# Fitting a minibinder to an arginine-rich surface

Arginine poses a double problem for a binder: its charged tip needs water or polar partners, while its hydrocarbon stem and flat face can lie against nonpolar groups. The site in this study mixed many arginines with leucines and small polar residues, spread over helices and loops. It belonged to 2-amino-4-hydroxy-6-hydroxymethyldihydropteridine pyrophosphokinase from Bacteroidota, an enzyme of folate biosynthesis.

The target sequence: MGETVYLGMGSNLGDRLGNIRRAVGLCQSSIGPLMDSSAIYETTPWGFDCDRNFYNSVIRIRSTLEPEEILYRIKDIENLFGRRKTRSGYEPRVIDIDILLYGTKVINSPGLTIPHMHLPYRKFVLVPLQTLAPGFVHPLTGKTIRELLESCPDRGIVTPVAII

The starting design, a 90-residue minibinder: KIYAFQLDNVDEDSNIGFDLFIVKNDMGTFVLLFASDENIEGSHTLILSFPGIKDKSLIPDIMKALESKFEEYNAKYDKELLKEIRKALE

Predicted starting complex, target first:
Amino acid sequence: MGETVYLGMGSNLGDRLGNIRRAVGLCQSSIGPLMDSSAIYETTPWGFDCDRNFYNSVIRIRSTLEPEEILYRIKDIENLFGRRKTRSGYEPRVIDIDILLYGTKVINSPGLTIPHMHLPYRKFVLVPLQTLAPGFVHPLTGKTIRELLESCPDRGIVTPVAII
Amino acid sequence: KIYAFQLDNVDEDSNIGFDLFIVKNDMGTFVLLFASDENIEGSHTLILSFPGIKDKSLIPDIMKALESKFEEYNAKYDKELLKEIRKALE
């Protein structure tokens, strides 16, 4: 009952680890039970200032929700993350949550593309996802996640820094 | 529907702050209370949680548990905040 759903998470502002961990809790409560999670990785975008590196992670959840409802709830979660009042002022809170996979389905709706368009080409998605689903065959490329990572042209550095 | 509340520490010199989330959906009402040190990345600790609660007669017990944790961890709160939290649970 339900589908296996993979969500990608990213944060590049404020308490990046805290943002991801709080978002995982909210996803579990709002979308469905957490089945597995990758490590949290620091990713260094090509040619960018290192002060703004992302932390990225992938989680596997089980959900009875349709993809559009999941997207709606993701938007609600993202909207909760804003600037936090601290003793030194406001600290930004930013979280990006993406639907990477919804079972084996291919969906092309306005505002919703599954498998996620960046999945086959970006290491910040492939590295964590490969730890959870290395044998999953991407329906549009015909390659497993492991194969996509092996041939990935993305030269970004992806380094484990924490666990969820 | 997700409700979010941010609470400061009673001690103005403390770096410890709090986030309370209340999530209401068809699986019930979830409560997540986090504490964290704003100077330590990744210091987040879930100090109180309730899985999907469907029995609203438990709201007073949930409120009592929240107040107990606020006192234990020196989270700053007042009557207006408690009213808002109770309203979100209802």

Every structure and every effect described here came from a computational prediction of the interface, not from measurement. Each step made its replacements in the working design, meaning the best one so far.

## D19M

The first step, D19M in the binder's second strand, was computed to be unfavorable. Neither the aspartate nor the methionine version could be placed reliably on the target, so no contact could explain the difference. The starting sequence remained the working design.

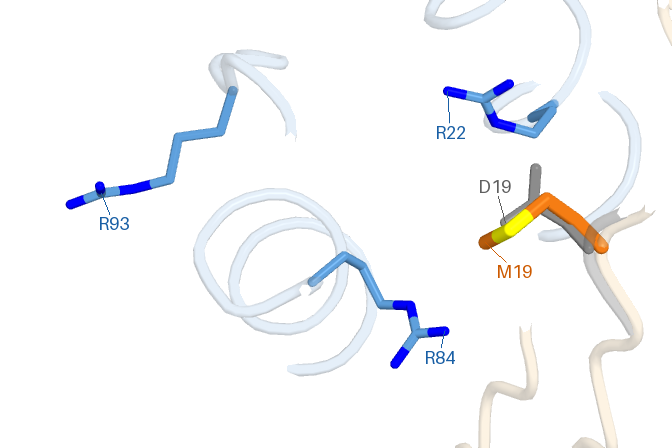
D19M is shown with the old side chain in gray, the new one in orange, and target Arg22, Arg84 and Arg93 in blue. The close-ups each come from a single predicted structure, whose polar contacts are dashed; the description keeps to bonds found in a majority of the models.

## M27R

With M27R, in a binder loop, predicted affinity rose sharply. A binder with no dependable placement now had one, in which Arg27 hydrogen-bonded to the backbone of target Gln28 and Ser29. Arginine offers hydrogen-bond donors that methionine lacks, and these plausibly anchored the loop. The replacement was kept.

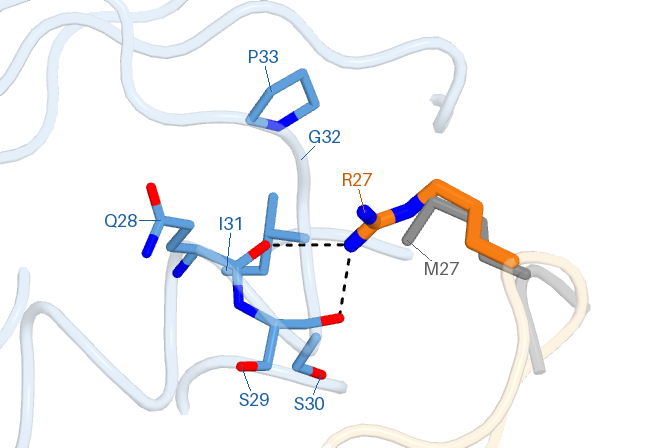
M27R is shown beside the target stretch from Gln28 to Pro33.

## F30Y

F30Y, in the third strand, made predicted affinity fall steeply and was discarded. Binder Phe30 had rested against target Ser29, whereas with tyrosine the complex no longer had a reliable arrangement. The added hydroxyl may have been too bulky or too polar for this spot.

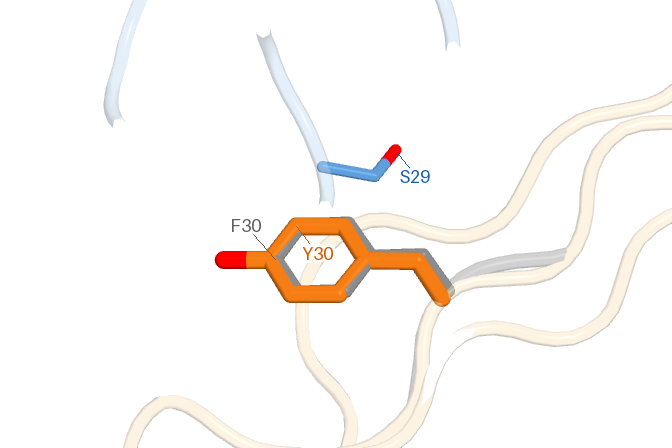
F30Y is shown with target Ser29.

## E38D

The loop replacement E38D was computed to be unfavorable. Binder Glu38 had lain against target Thr86 and hydrogen-bonded to the Arg87 backbone. The shorter aspartate still met Thr86, but exchanged the backbone bond for a salt bridge to target Arg84 and sat near the like charge of target Glu91. Binder Glu41 also lost its salt bridge to target Arg52. These costs apparently outweighed the new pairing, and Glu38 stayed.

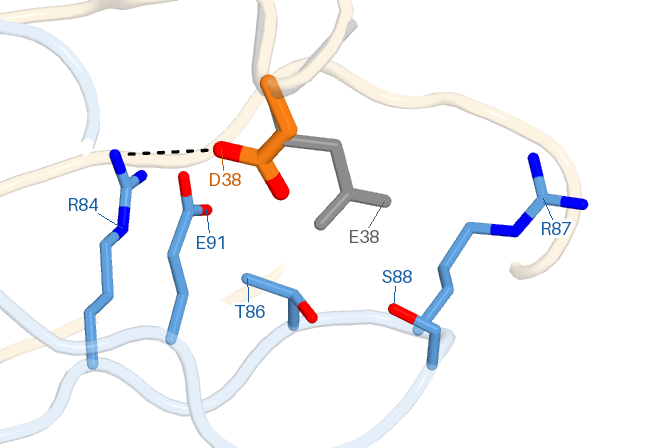
E38D is shown among target Arg84, Thr86, Arg87, Ser88 and Glu91.

## N25S

Predicted affinity fell with N25S. From its loop, binder Asn25 had hydrogen-bonded to the backbone of target Ser29, while serine only grazed target Ser29, Ser30 and Arg73, probably being too short to make that bond. Although binder Glu38 gained packing against target Arg87, the replacement was dropped.

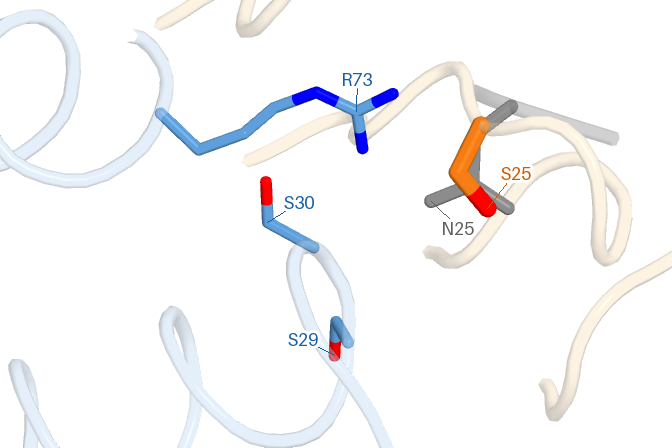
N25S is shown with target Ser29, Ser30 and Arg73.

## L7F

L7F, in the first strand, was computed to be favorable and entered the working design. Leucine and phenylalanine alike hardly reached target Arg84, so the benefit may have been indirect. Binder His44 left target Arg21, settled against target Asp15, and hydrogen-bonded to both Asp15 and Arg22. Meanwhile, binder Glu38 lost its hold on target Thr86 and the Arg87 backbone.

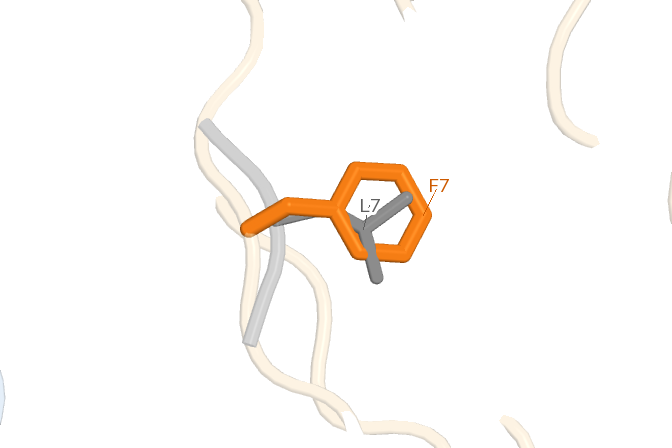
L7F is shown with no target residue near enough to draw.

## Q6E+V23T

Together, Q6E+V23T lowered predicted affinity, and neither was kept. In the first strand, binder position 6 turned a hydrogen bond with target Arg93 into a salt bridge. In the second, threonine lay against target Ser29 and Ser30 as valine had, and binder Ile2 gained contact with target Leu26. These apparent gains did not explain the decline, which could not be assigned to either replacement alone.

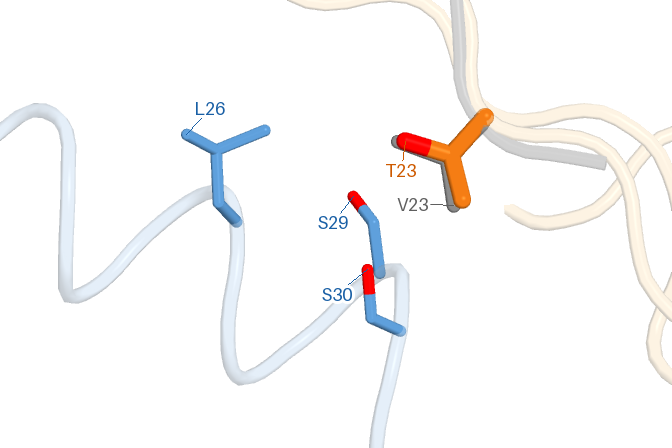
V23T is shown with target Leu26, Ser29 and Ser30.

## G17Y

G17Y, in the second strand, was computed to be strongly unfavorable. Glycine had only brushed target Arg84; tyrosine pressed against it. That arginine gained a salt bridge with binder Glu38 but lost the one with binder Asp19, and binder Phe34 came away from target Arg21. The large ring seemed to disrupt its neighbors' interactions, so Gly17 stayed.

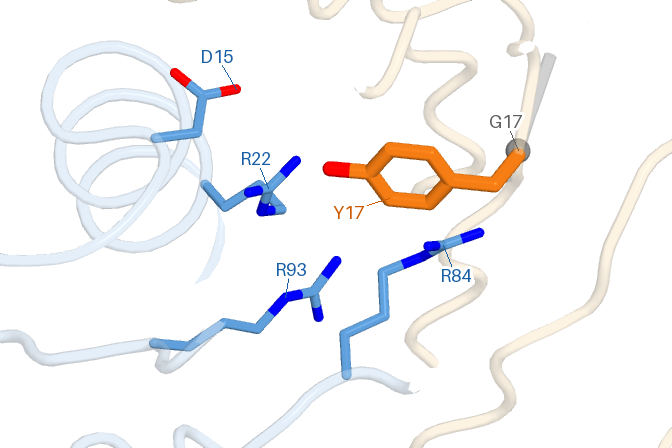
G17Y is shown with target Asp15, Arg22, Arg84 and Arg93.

## F34Y

Predicted affinity rose with F34Y in the third strand, and the replacement was carried forward. Phenylalanine had contacted target Arg21 and Arg22, while tyrosine lay against Arg22 alone. Binder Glu41 gained a hydrogen bond to the backbone of target Arg16, and binder Asp19 stopped packing against target Arg22. The hydroxyl had no evident partner, so the gain may have come from a shift in the surrounding fit.

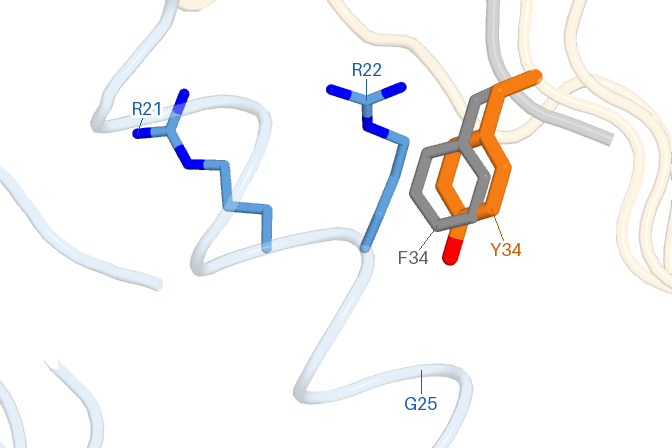
F34Y is shown beside target Arg21, Arg22 and Gly25.

## E12P+D26E

The paired loop replacements E12P+D26E were computed to be favorable, and both joined the working design. Binder Glu12 had scarcely met target Arg87, but the backbone of Pro12 hydrogen-bonded to it. Binder Asp26 had lacked a steady partner, but Glu26 formed a salt bridge with target Arg73. Proline's rigidity, glutamate's longer reach, or both could have helped; this step did not separate them.

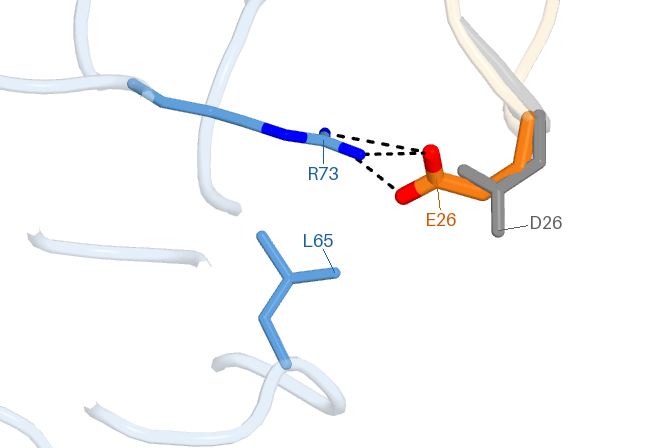
D26E is shown with target Leu65 and Arg73.

## F30H

F30H brought a large fall in predicted affinity and was rejected. Histidine preserved the packing against target Ser29 and even added a hydrogen bond to its backbone, but binder Asp19 lost its salt bridge with target Arg22. Taken with the tyrosine result, this suggested that position 30 preferred a wholly nonpolar ring.

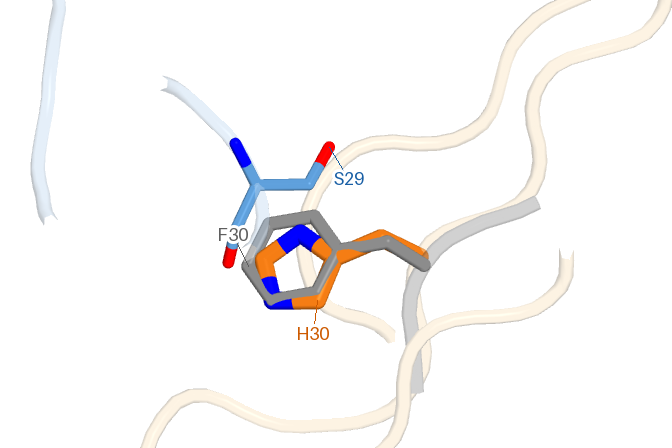
F30H is shown next to target Ser29.

## E41K

The charge reversal E41K was computed to be unfavorable. From its loop, binder Glu41 had lain against target Asp15 despite their like charges, while engaging target Arg16 through a salt bridge and a hydrogen bond to its backbone. Lysine merely skimmed target Gly14 and Asp15, and binder His44 lost its bond to Asp15. Holding Arg16 apparently mattered more than relieving the repulsion, and glutamate was retained.

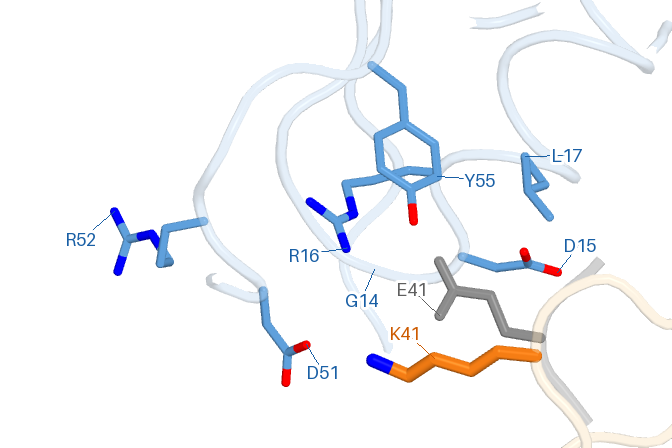
E41K is shown with target residues including Gly14, Asp15, Arg16 and Arg52.

## P51N

With P51N, predicted affinity fell, so proline remained. Neither residue at this binder loop position made lasting contact with the target, leaving the result unexplained by the interface. Proline might have helped the binder hold its own shape.

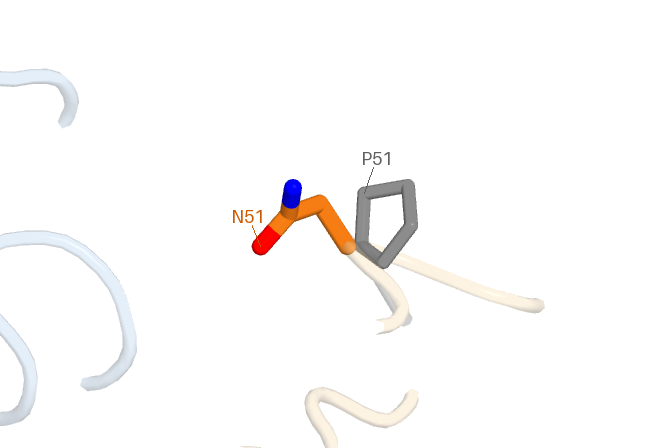
P51N is shown without target residues, none being close enough to draw.

## H44A

H44A left predicted affinity essentially unchanged and was not adopted. In its loop, binder His44 had contacted target Asp15, Gly18 and Arg22, hydrogen-bonding to the charged pair, whereas alanine hardly reached them. Binder Asp19 also lost its salt bridge to target Arg22, and binder Glu38 its packing against target Arg87. The contacts did not explain why these losses cost so little.

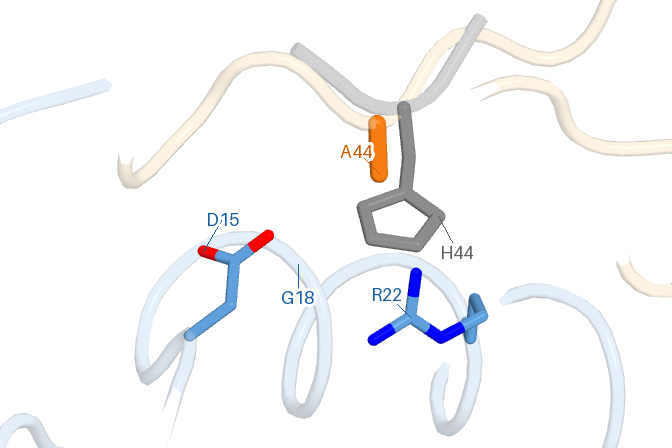
H44A is shown with target Asp15, Gly18 and Arg22.

## F21M

F21M, in the second strand, was computed to be highly unfavorable and was set aside. Binder Phe21 had spanned target Arg22, Leu26 and Leu80. Methionine no longer reached Leu80, and binder His44 lost its hydrogen bond to target Asp15. A broad, rigid ring probably covered this nonpolar patch better than a flexible chain.

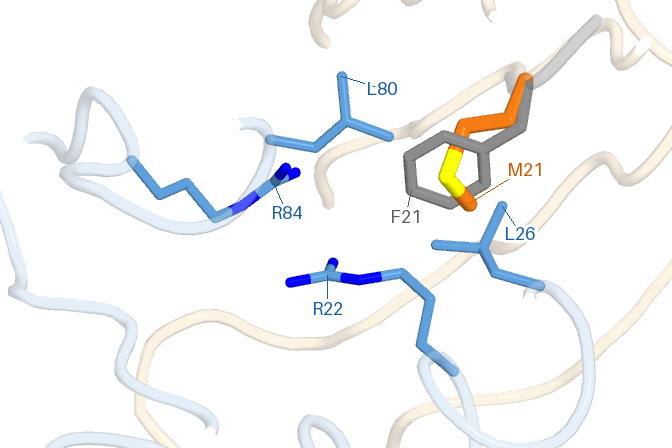
F21M is shown among target Arg22, Leu26, Leu80 and Arg84.

## E38S

Predicted affinity declined with E38S, leaving the working design as it was. Binder Glu38 had by now been resting against target Arg87 and bonding to its backbone again. Serine made only glancing contact with target Glu91, although the backbone of binder Phe18 gained a hydrogen bond to target Arg84. Since aspartate had also fallen short, glutamate's length seemed to matter, and negative charge alone seemed insufficient.

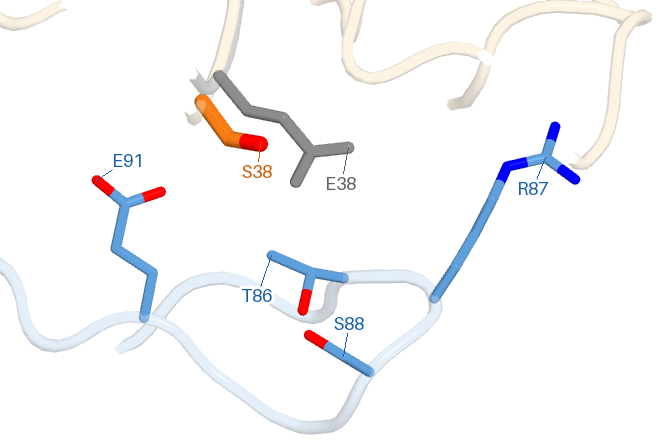
E38S is shown with target Thr86, Arg87, Ser88 and Glu91.

## Y34F

The reversion Y34F sent predicted affinity sharply down, and Tyr34 stayed in the binder. Both rings lay against target Arg22, so the contacts offered no explanation. The direction agreed with the earlier step at this position, though the effect was larger in this later background.

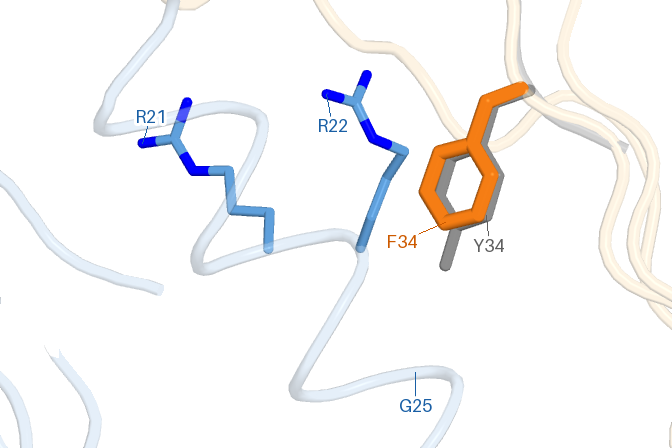
Y34F is shown beside target Arg21, Arg22 and Gly25.

## L7F+E12P+D26E+M27R+F34Y

The best design overall carried L7F+E12P+D26E+M27R+F34Y. Its predicted affinity was far above that of the start, and its interface was modelled with confidence.

Its sequence: KIYAFQFDNVDPDSNIGFDLFIVKNERGTFVLLYASDENIEGSHTLILSFPGIKDKSLIPDIMKALESKFEEYNAKYDKELLKEIRKALE

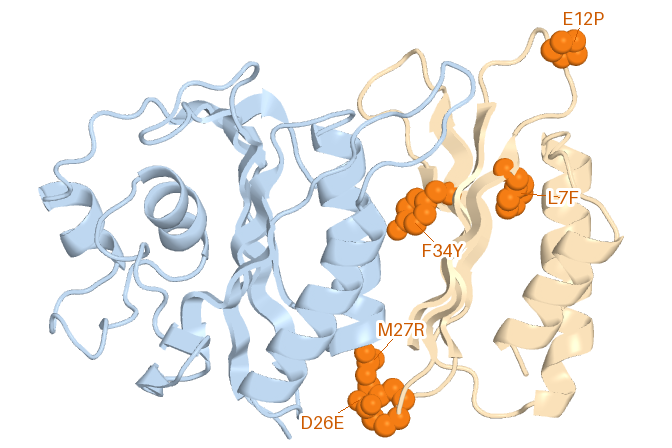
The whole final complex is shown with the target in pale blue, the binder in pale orange, and side chains that differ from the start as orange spheres.

## What the predictions favored

On the binder's strands, the predictions favored particular aromatic rings: Phe21 across target Arg22, Leu26 and Leu80, nonpolar Phe30 against target Ser29, and Tyr34 against target Arg22. Phe7 was also favored, despite little direct contact.

Around these rings, they favored polar side chains long enough to reach the target's backbone: binder Arg27 at Gln28 and Ser29, binder Asn25 at Ser29, and binder Glu38 at Arg87. Acidic binder residues met the target's arginines, with Asp19 pairing with Arg22, Arg84 and Arg93, and Glu41 with Arg16. Binder Glu26 and Pro12, tested only together, engaged target Arg73 and Arg87 respectively.

The binder changes to avoid, by these predictions, were above all a bulky ring at Gly17, a polar ring at position 30, and loss of the ring at 21 or the hydroxyl at 34. Shorter side chains at 25 or 38, a positive charge at 41, and asparagine in place of Pro51 carried smaller predicted costs.